The target is a DUF3967 domain-containing protein from Parageobacillus, and the sequence used here may be just one domain of it.

Target sequence: MALESVANEVVNRVKETEEIAQGLDVPSNMTRYDDKLDQLIERIERLEMVNRQLIEKLNEQQRYINQRLEERDRKLMESIRAIQEQKQAALETAATTEDKGTKKRGWLSRIFGK

The site is mostly helical. It takes in target residues from L3 to Q22, loop residues L24 and D25, and a further stretch from Y33 to I65, mixing hydrophobic side chains with polar and acidic ones.

The binder is a 65-residue minibinder that begins as: MKLSKEERRKKDIEYYENEIKILKKQLRKAGKNPASAKIIITKIILLNLKIIATVKLNFLELQPQ

Modelled complex:
């Protein structure tokens, strides 16, 4: 959201700079040409500063998104581990009659893929 | 796989920034020639627009939807 606001500001500054540059080709006075050129150089430098802010904000959002994905992955792995521990405990409680059956491609075979 | 489009766009931004540096050096040499200065300034403006467009594309593709 802040990124789009900064990008819109840069677009507006570009439009203003283009309007000034279109006036460069009317130099009946070299002093006024030098003033317009200095103004355009200054606006270009400001435009570059805002572009650097835009790039930095993109980098910050990328880091934030990566951190949130890593947190989600870690929480998911914790939940899977807890479920596996509950299943293992249940299997140990009921482990008196389990045949060594391989019928119907047990769910373990599907999970390990081989 | 990491998205190579994002990495390519970051390389494009670096390329555009380097082009701007070259053009700013040329502008210092040509600053008293109005026709040359206008062309160089126009190229710098267009390169800044390309950077903005590239950054917006990277941002849009970071949103899951």
């Amino acid at each position: 959201m802040a990124l789009e606001s900064v990008a819109n500001e840069v677009v507006n500054r570009v439009k203003e700079t283009e309007e000034i540059a279109q006036g460069l080709d009317v130099p009946s006075n070299m002093t006024r040409y030098d003033d317009k050129l200095d103004q355009l150089i200054e606006r270009i430098e400001r435009l570059e500063m805002v572009n650097r802010q835009l790039i930095e904000k993109l980098n910050e959002q990328q880091r934030y998104i990566n951190q949130r994905l890593e947190e989600r992955d870690r929480k998911l792995m914790e939940s899977i581990r807890a479920i596996q521990e509950q299943k293992q405990a249940a299997l140990e409680t009921a482990a008196t009659t389990e045949d060594k059956g391989t019928k119907k491609r047990g769910w373990l075979s599907r999970i390990f893929g081989k | 796989m990491k998205l190579s489009k994002e990495e390519r766009r970051k390389k494009d931004i670096e390329y555009y920034e380097n082009e701007i540096k070259i053009l700013k050096k040329q502008l210092r040499k040509a600053g008293k020639n109005p026709a040359s200065a206008k062309i160089i300034i126009t190229k710098i403006i267009l390169l800044n627009l390309k950077i903005i467009a590239t950054v917006k594309l990277n941002f849009l593709e970071l949103q899951p939807q």

All structures here are computed models, and every binding outcome is a prediction drawn from them, not a measurement. Each design makes its swaps in the parent sequence, the best binder so far, and is compared with it. At the outset, the model cannot place the binder on the target with confidence.

## Design 1: I41A

I41A leaves predicted affinity about where it was. Alanine trims a branched hydrophobic side chain in the binder's second helix, but neither version docks reliably, so there are no contacts to compare. The parent sequence stays.

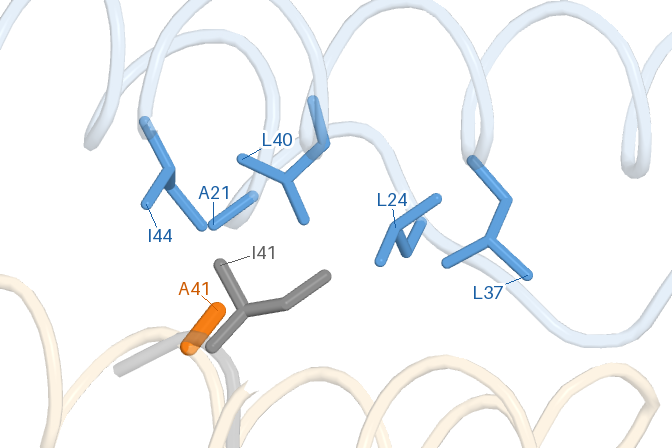
I41A near target L37, L40 and I44, with the old side chain in gray, the new one in orange and target residues in blue. In every panel, a dashed line is a polar contact in that particular model; the text counts only contacts that most of the models share.

## Design 2: E17Q

With E17Q, the binder is more likely to bind, by the model. It now settles into a defined position, where Q17, in the first helix, grazes target I55. So light a touch hardly explains the gain, though shedding a negative charge may help beside a glutamate-rich target. This becomes the parent sequence.

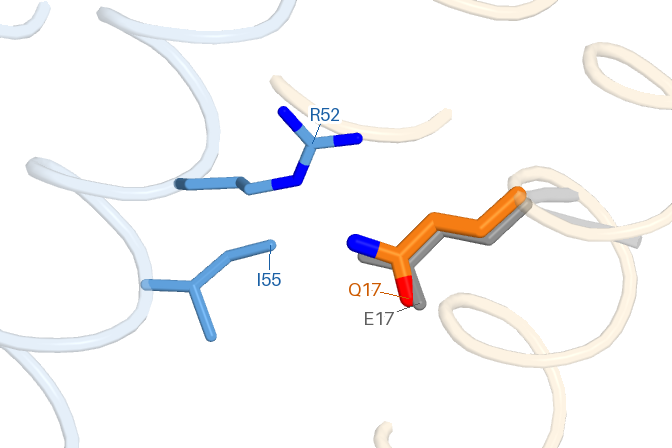
E17Q beside target R52 and I55.

## Design 3: I20V

I20V makes little difference to the prediction. In the first helix, isoleucine only brushes target E48, while the smaller valine rests against it, and binder R28 gains a salt bridge to target E45. These additions bring no clear advantage, and the swap is dropped.

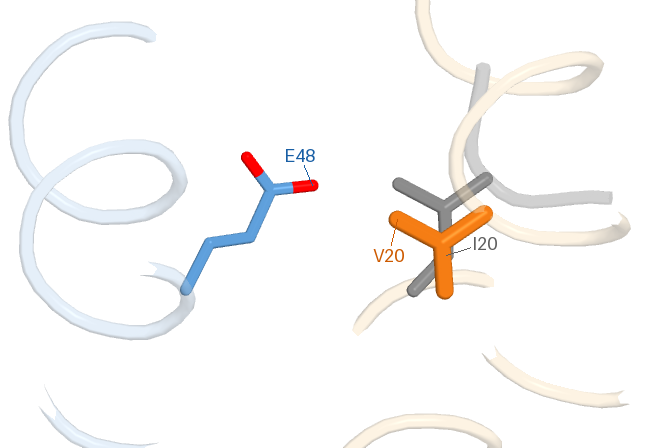
I20V next to target E48.

## Design 4: K32L

The predicted effect of K32L is negative. From the binder's loop, K32 lies against target M30 and D34 and forms a salt bridge with the latter. Leucine offers hydrophobic surface but no charge, and the docking becomes uncertain, suggesting that the ion pair helps position the parent sequence. K32 stays.

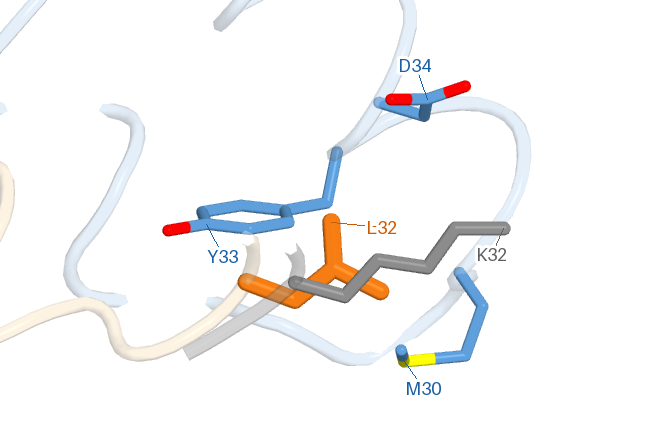
K32L with target M30, Y33 and D34.

## Design 5: K11I

K11I comes out level with the parent sequence in the prediction. Neither side chain at this first-helix position keeps in contact with the target, which probably explains why exchanging a charge for a hydrophobic group matters so little. The swap is not kept.

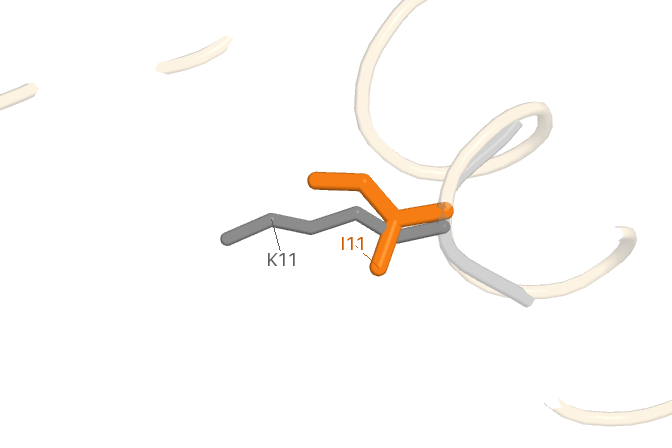
K11I, with no target residue close enough to be drawn.

## Design 6: K32E

Predicted affinity is lower with K32E. The loop lysine that paired with target D34 becomes a like charge, and the model again loses its hold on the arrangement. Since neutral leucine also falls behind, the missing positive charge is a likelier common cause than repulsion alone. The parent sequence stands.

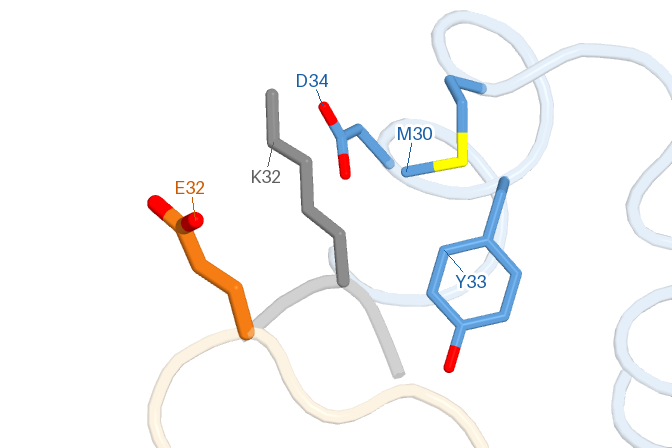
K32E with target M30, Y33 and D34.

## Design 7: A37E

For A37E, the predicted effect is neutral. Alanine, in the second helix, skims target Y33 and L37, whereas glutamate hydrogen-bonds to Y33 and the binder repositions. Binder I41 and I45 pick up target L37 and I44 respectively, and binder N48 gains a backbone hydrogen bond with target N51. Meanwhile binder I13, K24 and L27 let go of target I55, E48 and I41. Gains and losses seem to cancel, and A37 remains.

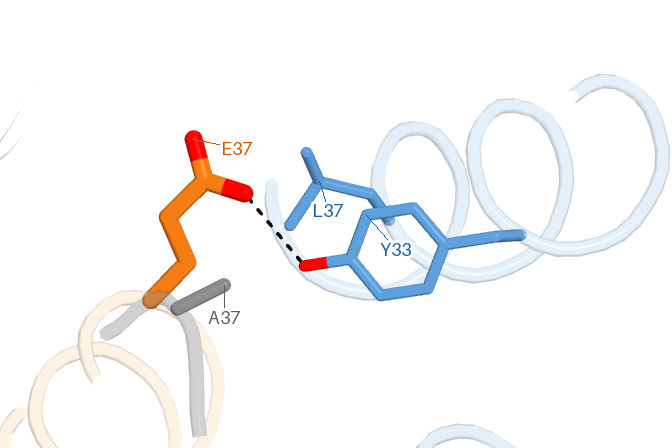
A37E beside target Y33 and L37.

## Design 8: L62M

L62M neither raises nor lowers predicted affinity appreciably. Near the end of the second helix, leucine meets target Q62 and I65, and flexible methionine also reaches L58 and Q61. The wider reach earns nothing evident, so leucine stays.

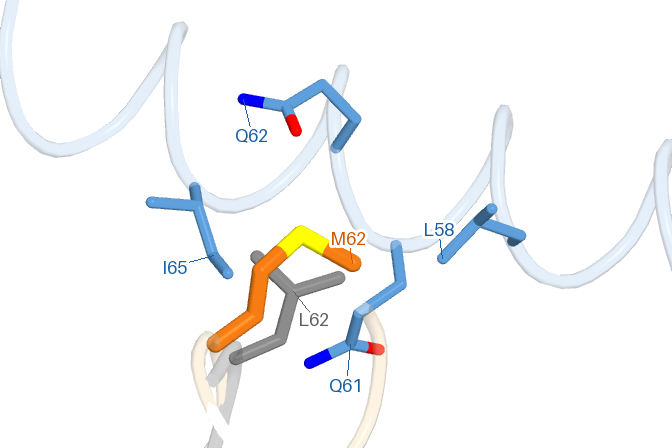
L62M among target L58, Q61, Q62 and I65.

## Design 9: I13T

By the model, I13T is about as likely to bind as the parent sequence. Threonine, branched like isoleucine but smaller and more polar, preserves the first helix's contact with target I55. A full hydrophobic side chain appears unnecessary here, but the swap is not adopted.

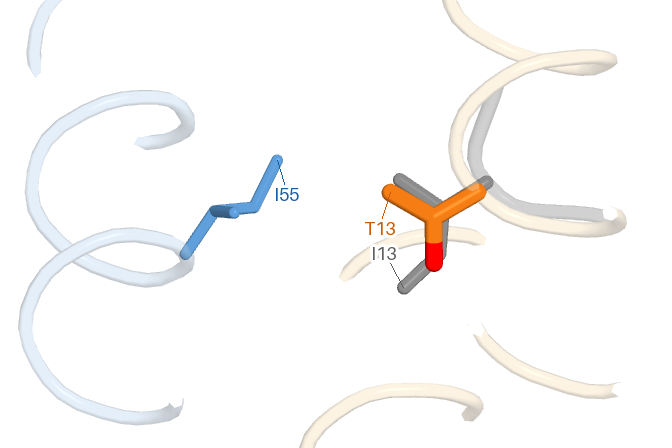
I13T against target I55.

## Design 10: F59N

The prediction hardly moves with F59N. Phenylalanine in the second helix spans target L3 and Q61, and asparagine retains only L3, while binder I51 gains contact with target N51. The ring seems dispensable, although F59 remains in the parent sequence.

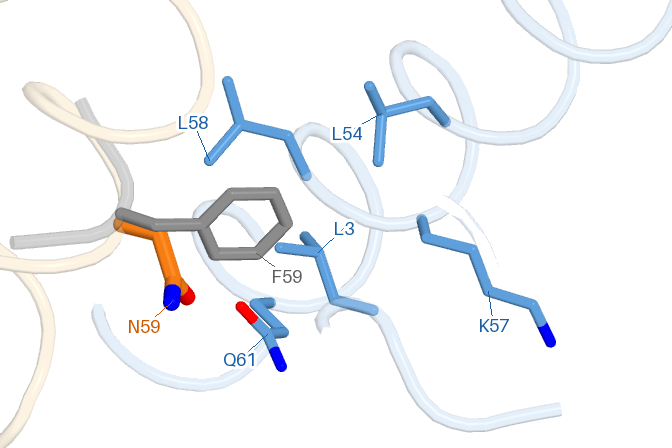
F59N near target L3, L58 and Q61.

## Design 11: I51T+L62I

I51T+L62I comes out behind in the prediction. In the parent sequence's second helix, I51 leans on target I55, and L62 on target Q62 and I65. After the swaps, no dependable complex emerges. Threonine removes hydrophobic surface and isoleucine moves a branch closer to the backbone, so either could be responsible. Both are discarded.

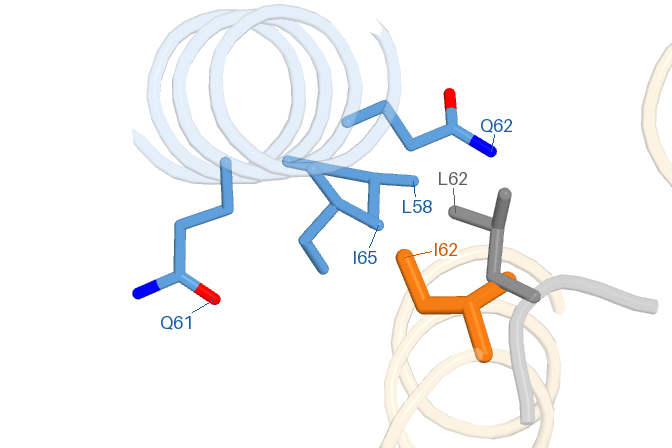
L62I, from I51T+L62I, near target L58, Q61, Q62 and I65.

## Design 12: K38N+N48Y

K38N+N48Y makes the binder less likely to bind, by the model. Both positions are in the second helix. K38 lies along target Q22 and forms a salt bridge with D25, while N48 touches target L47 and hydrogen-bonds to N51. With both replaced, the binder's placement is unresolved. The lost charge, the bulky tyrosine or both could be the cause, and neither swap is kept.

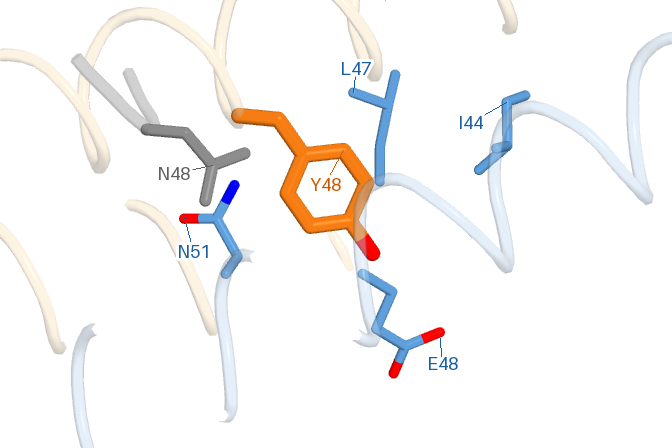
N48Y, from K38N+N48Y, near target L47, E48 and N51.

## Design 13: A37M

A37M lowers predicted affinity. Alanine's faint contact with target Y33 and L37 gives way to an uncertain docking. Size alone is a poor explanation, since glutamate is tolerated here. Perhaps a long side chain needs a compensating hydrogen bond to Y33, which methionine is poorly suited to make. Alanine stays.

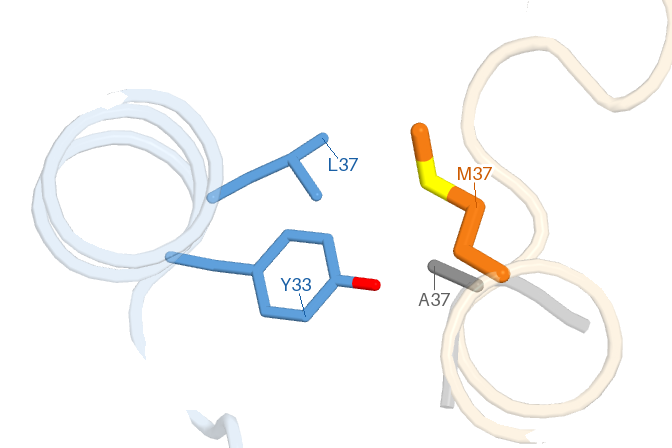
A37M beside target Y33 and L37.

## Design 14: V55G

V55G produces no clear change in the prediction. Valine in the second helix sits against target L54 and L58, while glycine only just reaches L58. Binder I52 moves from target V11 to L54, binder F59 takes over target I65 from binder L62, and binder N58 loses target L58. Binder N48 adds a backbone hydrogen bond with target N51. This reshuffling may offset the missing side chain, but valine is retained.

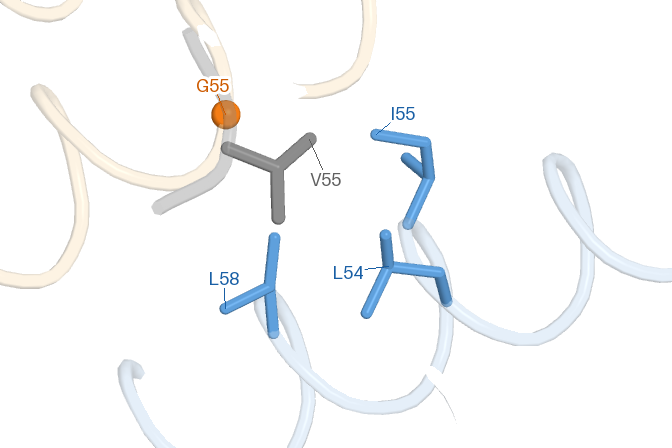
V55G near target L54, I55 and L58.

## Design 15: N48F

Predicted affinity is far higher with N48F. Asparagine touches target L47 and hydrogen-bonds to N51, whereas phenylalanine gives up that bond and lies across L47, E48 and N51. Elsewhere, binder K24 reaches target I44, binder R28 pairs with target E45, and binder I51 meets target N51.

A broad ring plausibly covers the leucine and the carbon portions of its polar neighbors better than a small amide does. The setback with K38N+N48Y may therefore reflect the loss of K38 or tyrosine's hydroxyl, rather than ring size. N48F enters the parent sequence.

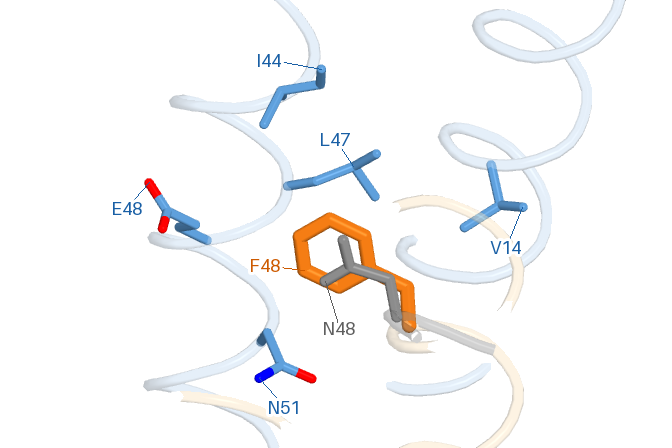
N48F among target I44, L47, E48 and N51.

## Design 16: G31S+I45L

G31S+I45L comes out ahead in the prediction. In the loop, serine preserves glycine's backbone hydrogen bond with target Y33. In the second helix, leucine keeps isoleucine's contacts with target T17 and E18 and adds V14, while binder I20 loses target E48. Leucine may fit this patch better and serine may restrain the loop, but their contributions cannot be separated. Both carry forward.

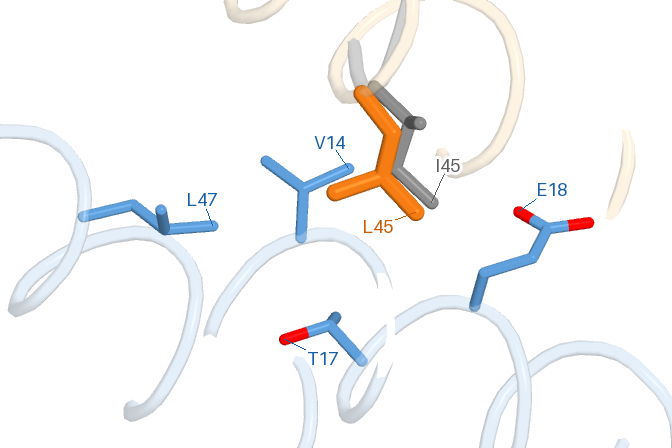
I45L, from G31S+I45L, near target V14, T17 and E18.

## Design 17: I52A

The predicted effect of I52A is positive. Isoleucine presses against target V10 and V11, while alanine makes only glancing contact with V10 and L54. Along the same helix, binder L49 now reaches target V11 and binder K56 reaches target A7. Removing bulk may let these neighbors settle closer, and alanine also favors helix formation. The swap joins the parent sequence.

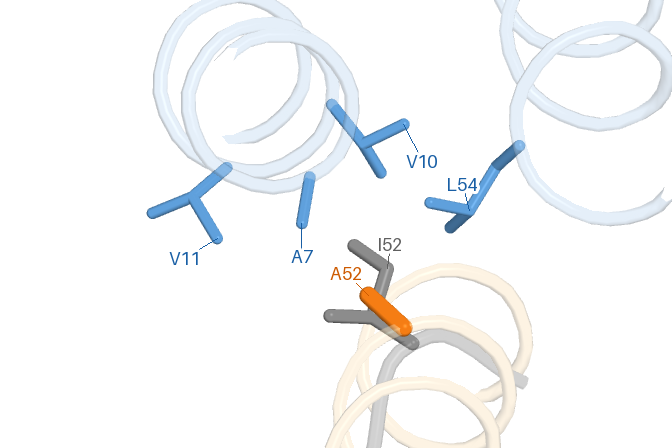
I52A near target A7, V10, V11 and L54.

## Design 18: S4T+F59Y

S4T+F59Y leaves predicted affinity essentially unchanged. Position 4, in a loop near the binder's start, has no lasting target contact as either residue. Tyrosine keeps phenylalanine's contacts with target L3 and Q61, with no evident role for its hydroxyl, and binder L62 loses target Q61. Neither swap is kept.

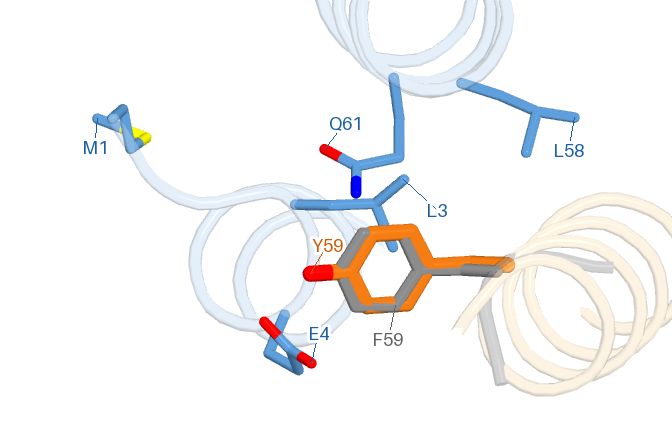
F59Y, from S4T+F59Y, near target L3, L58 and Q61.

## What the target wants

The best design is design 17, which carries E17Q+G31S+I45L+N48F+I52A. It comes out far ahead of the start in the prediction, with a confidently modeled interface.

Final sequence: MKLSKEERRKKDIEYYQNEIKILKKQLRKASKNPASAKIIITKILLLFLKIAATVKLNFLELQPQ

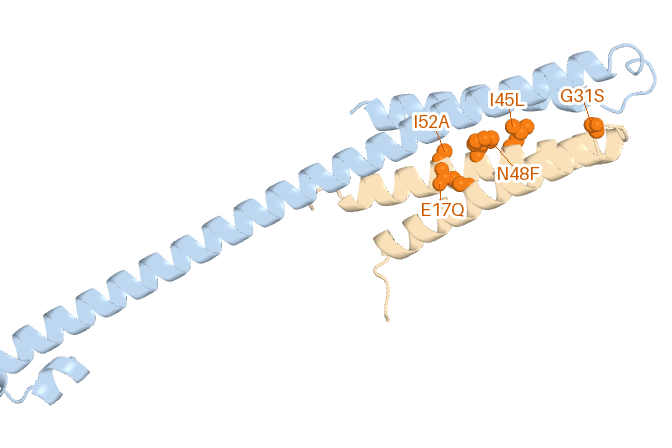
The whole final complex, with the target in pale blue, the binder in pale orange and side chains that differ from the start as orange spheres.

The predictions favor a largely hydrophobic face along the binder's second helix. Its clearest feature is phenylalanine at 48, across target L47, E48 and N51. Around it, binder I41 and I44 cover target I44, binder L45 and L49 share target V14, and binder V55 meets target L3, L54 and L58. Position 52 does better small, apparently making room for its neighbors.

Polar contacts complete the modeled interface. Binder K24 and K38 form salt bridges with target E48 and D25, binder K10 hydrogen-bonds to target Q62, and binder S31 makes a backbone hydrogen bond with target Y33. Neutral glutamine is favored over glutamate at binder position 17. Lysine is preferred at 32 in the earlier designs, although its bridge to target D34 is not among the final contacts.

The predictions argue against leucine or glutamate at binder position 32, methionine at 37, and the combinations I51T+L62I and K38N+N48Y. Positions 11, 13, 20, 55 and 59 tolerate the swaps tried, as does 62 with methionine. Extra contacts alone do not guarantee higher predicted affinity, so the model favors matching each side chain's size and charge to its own patch of the target.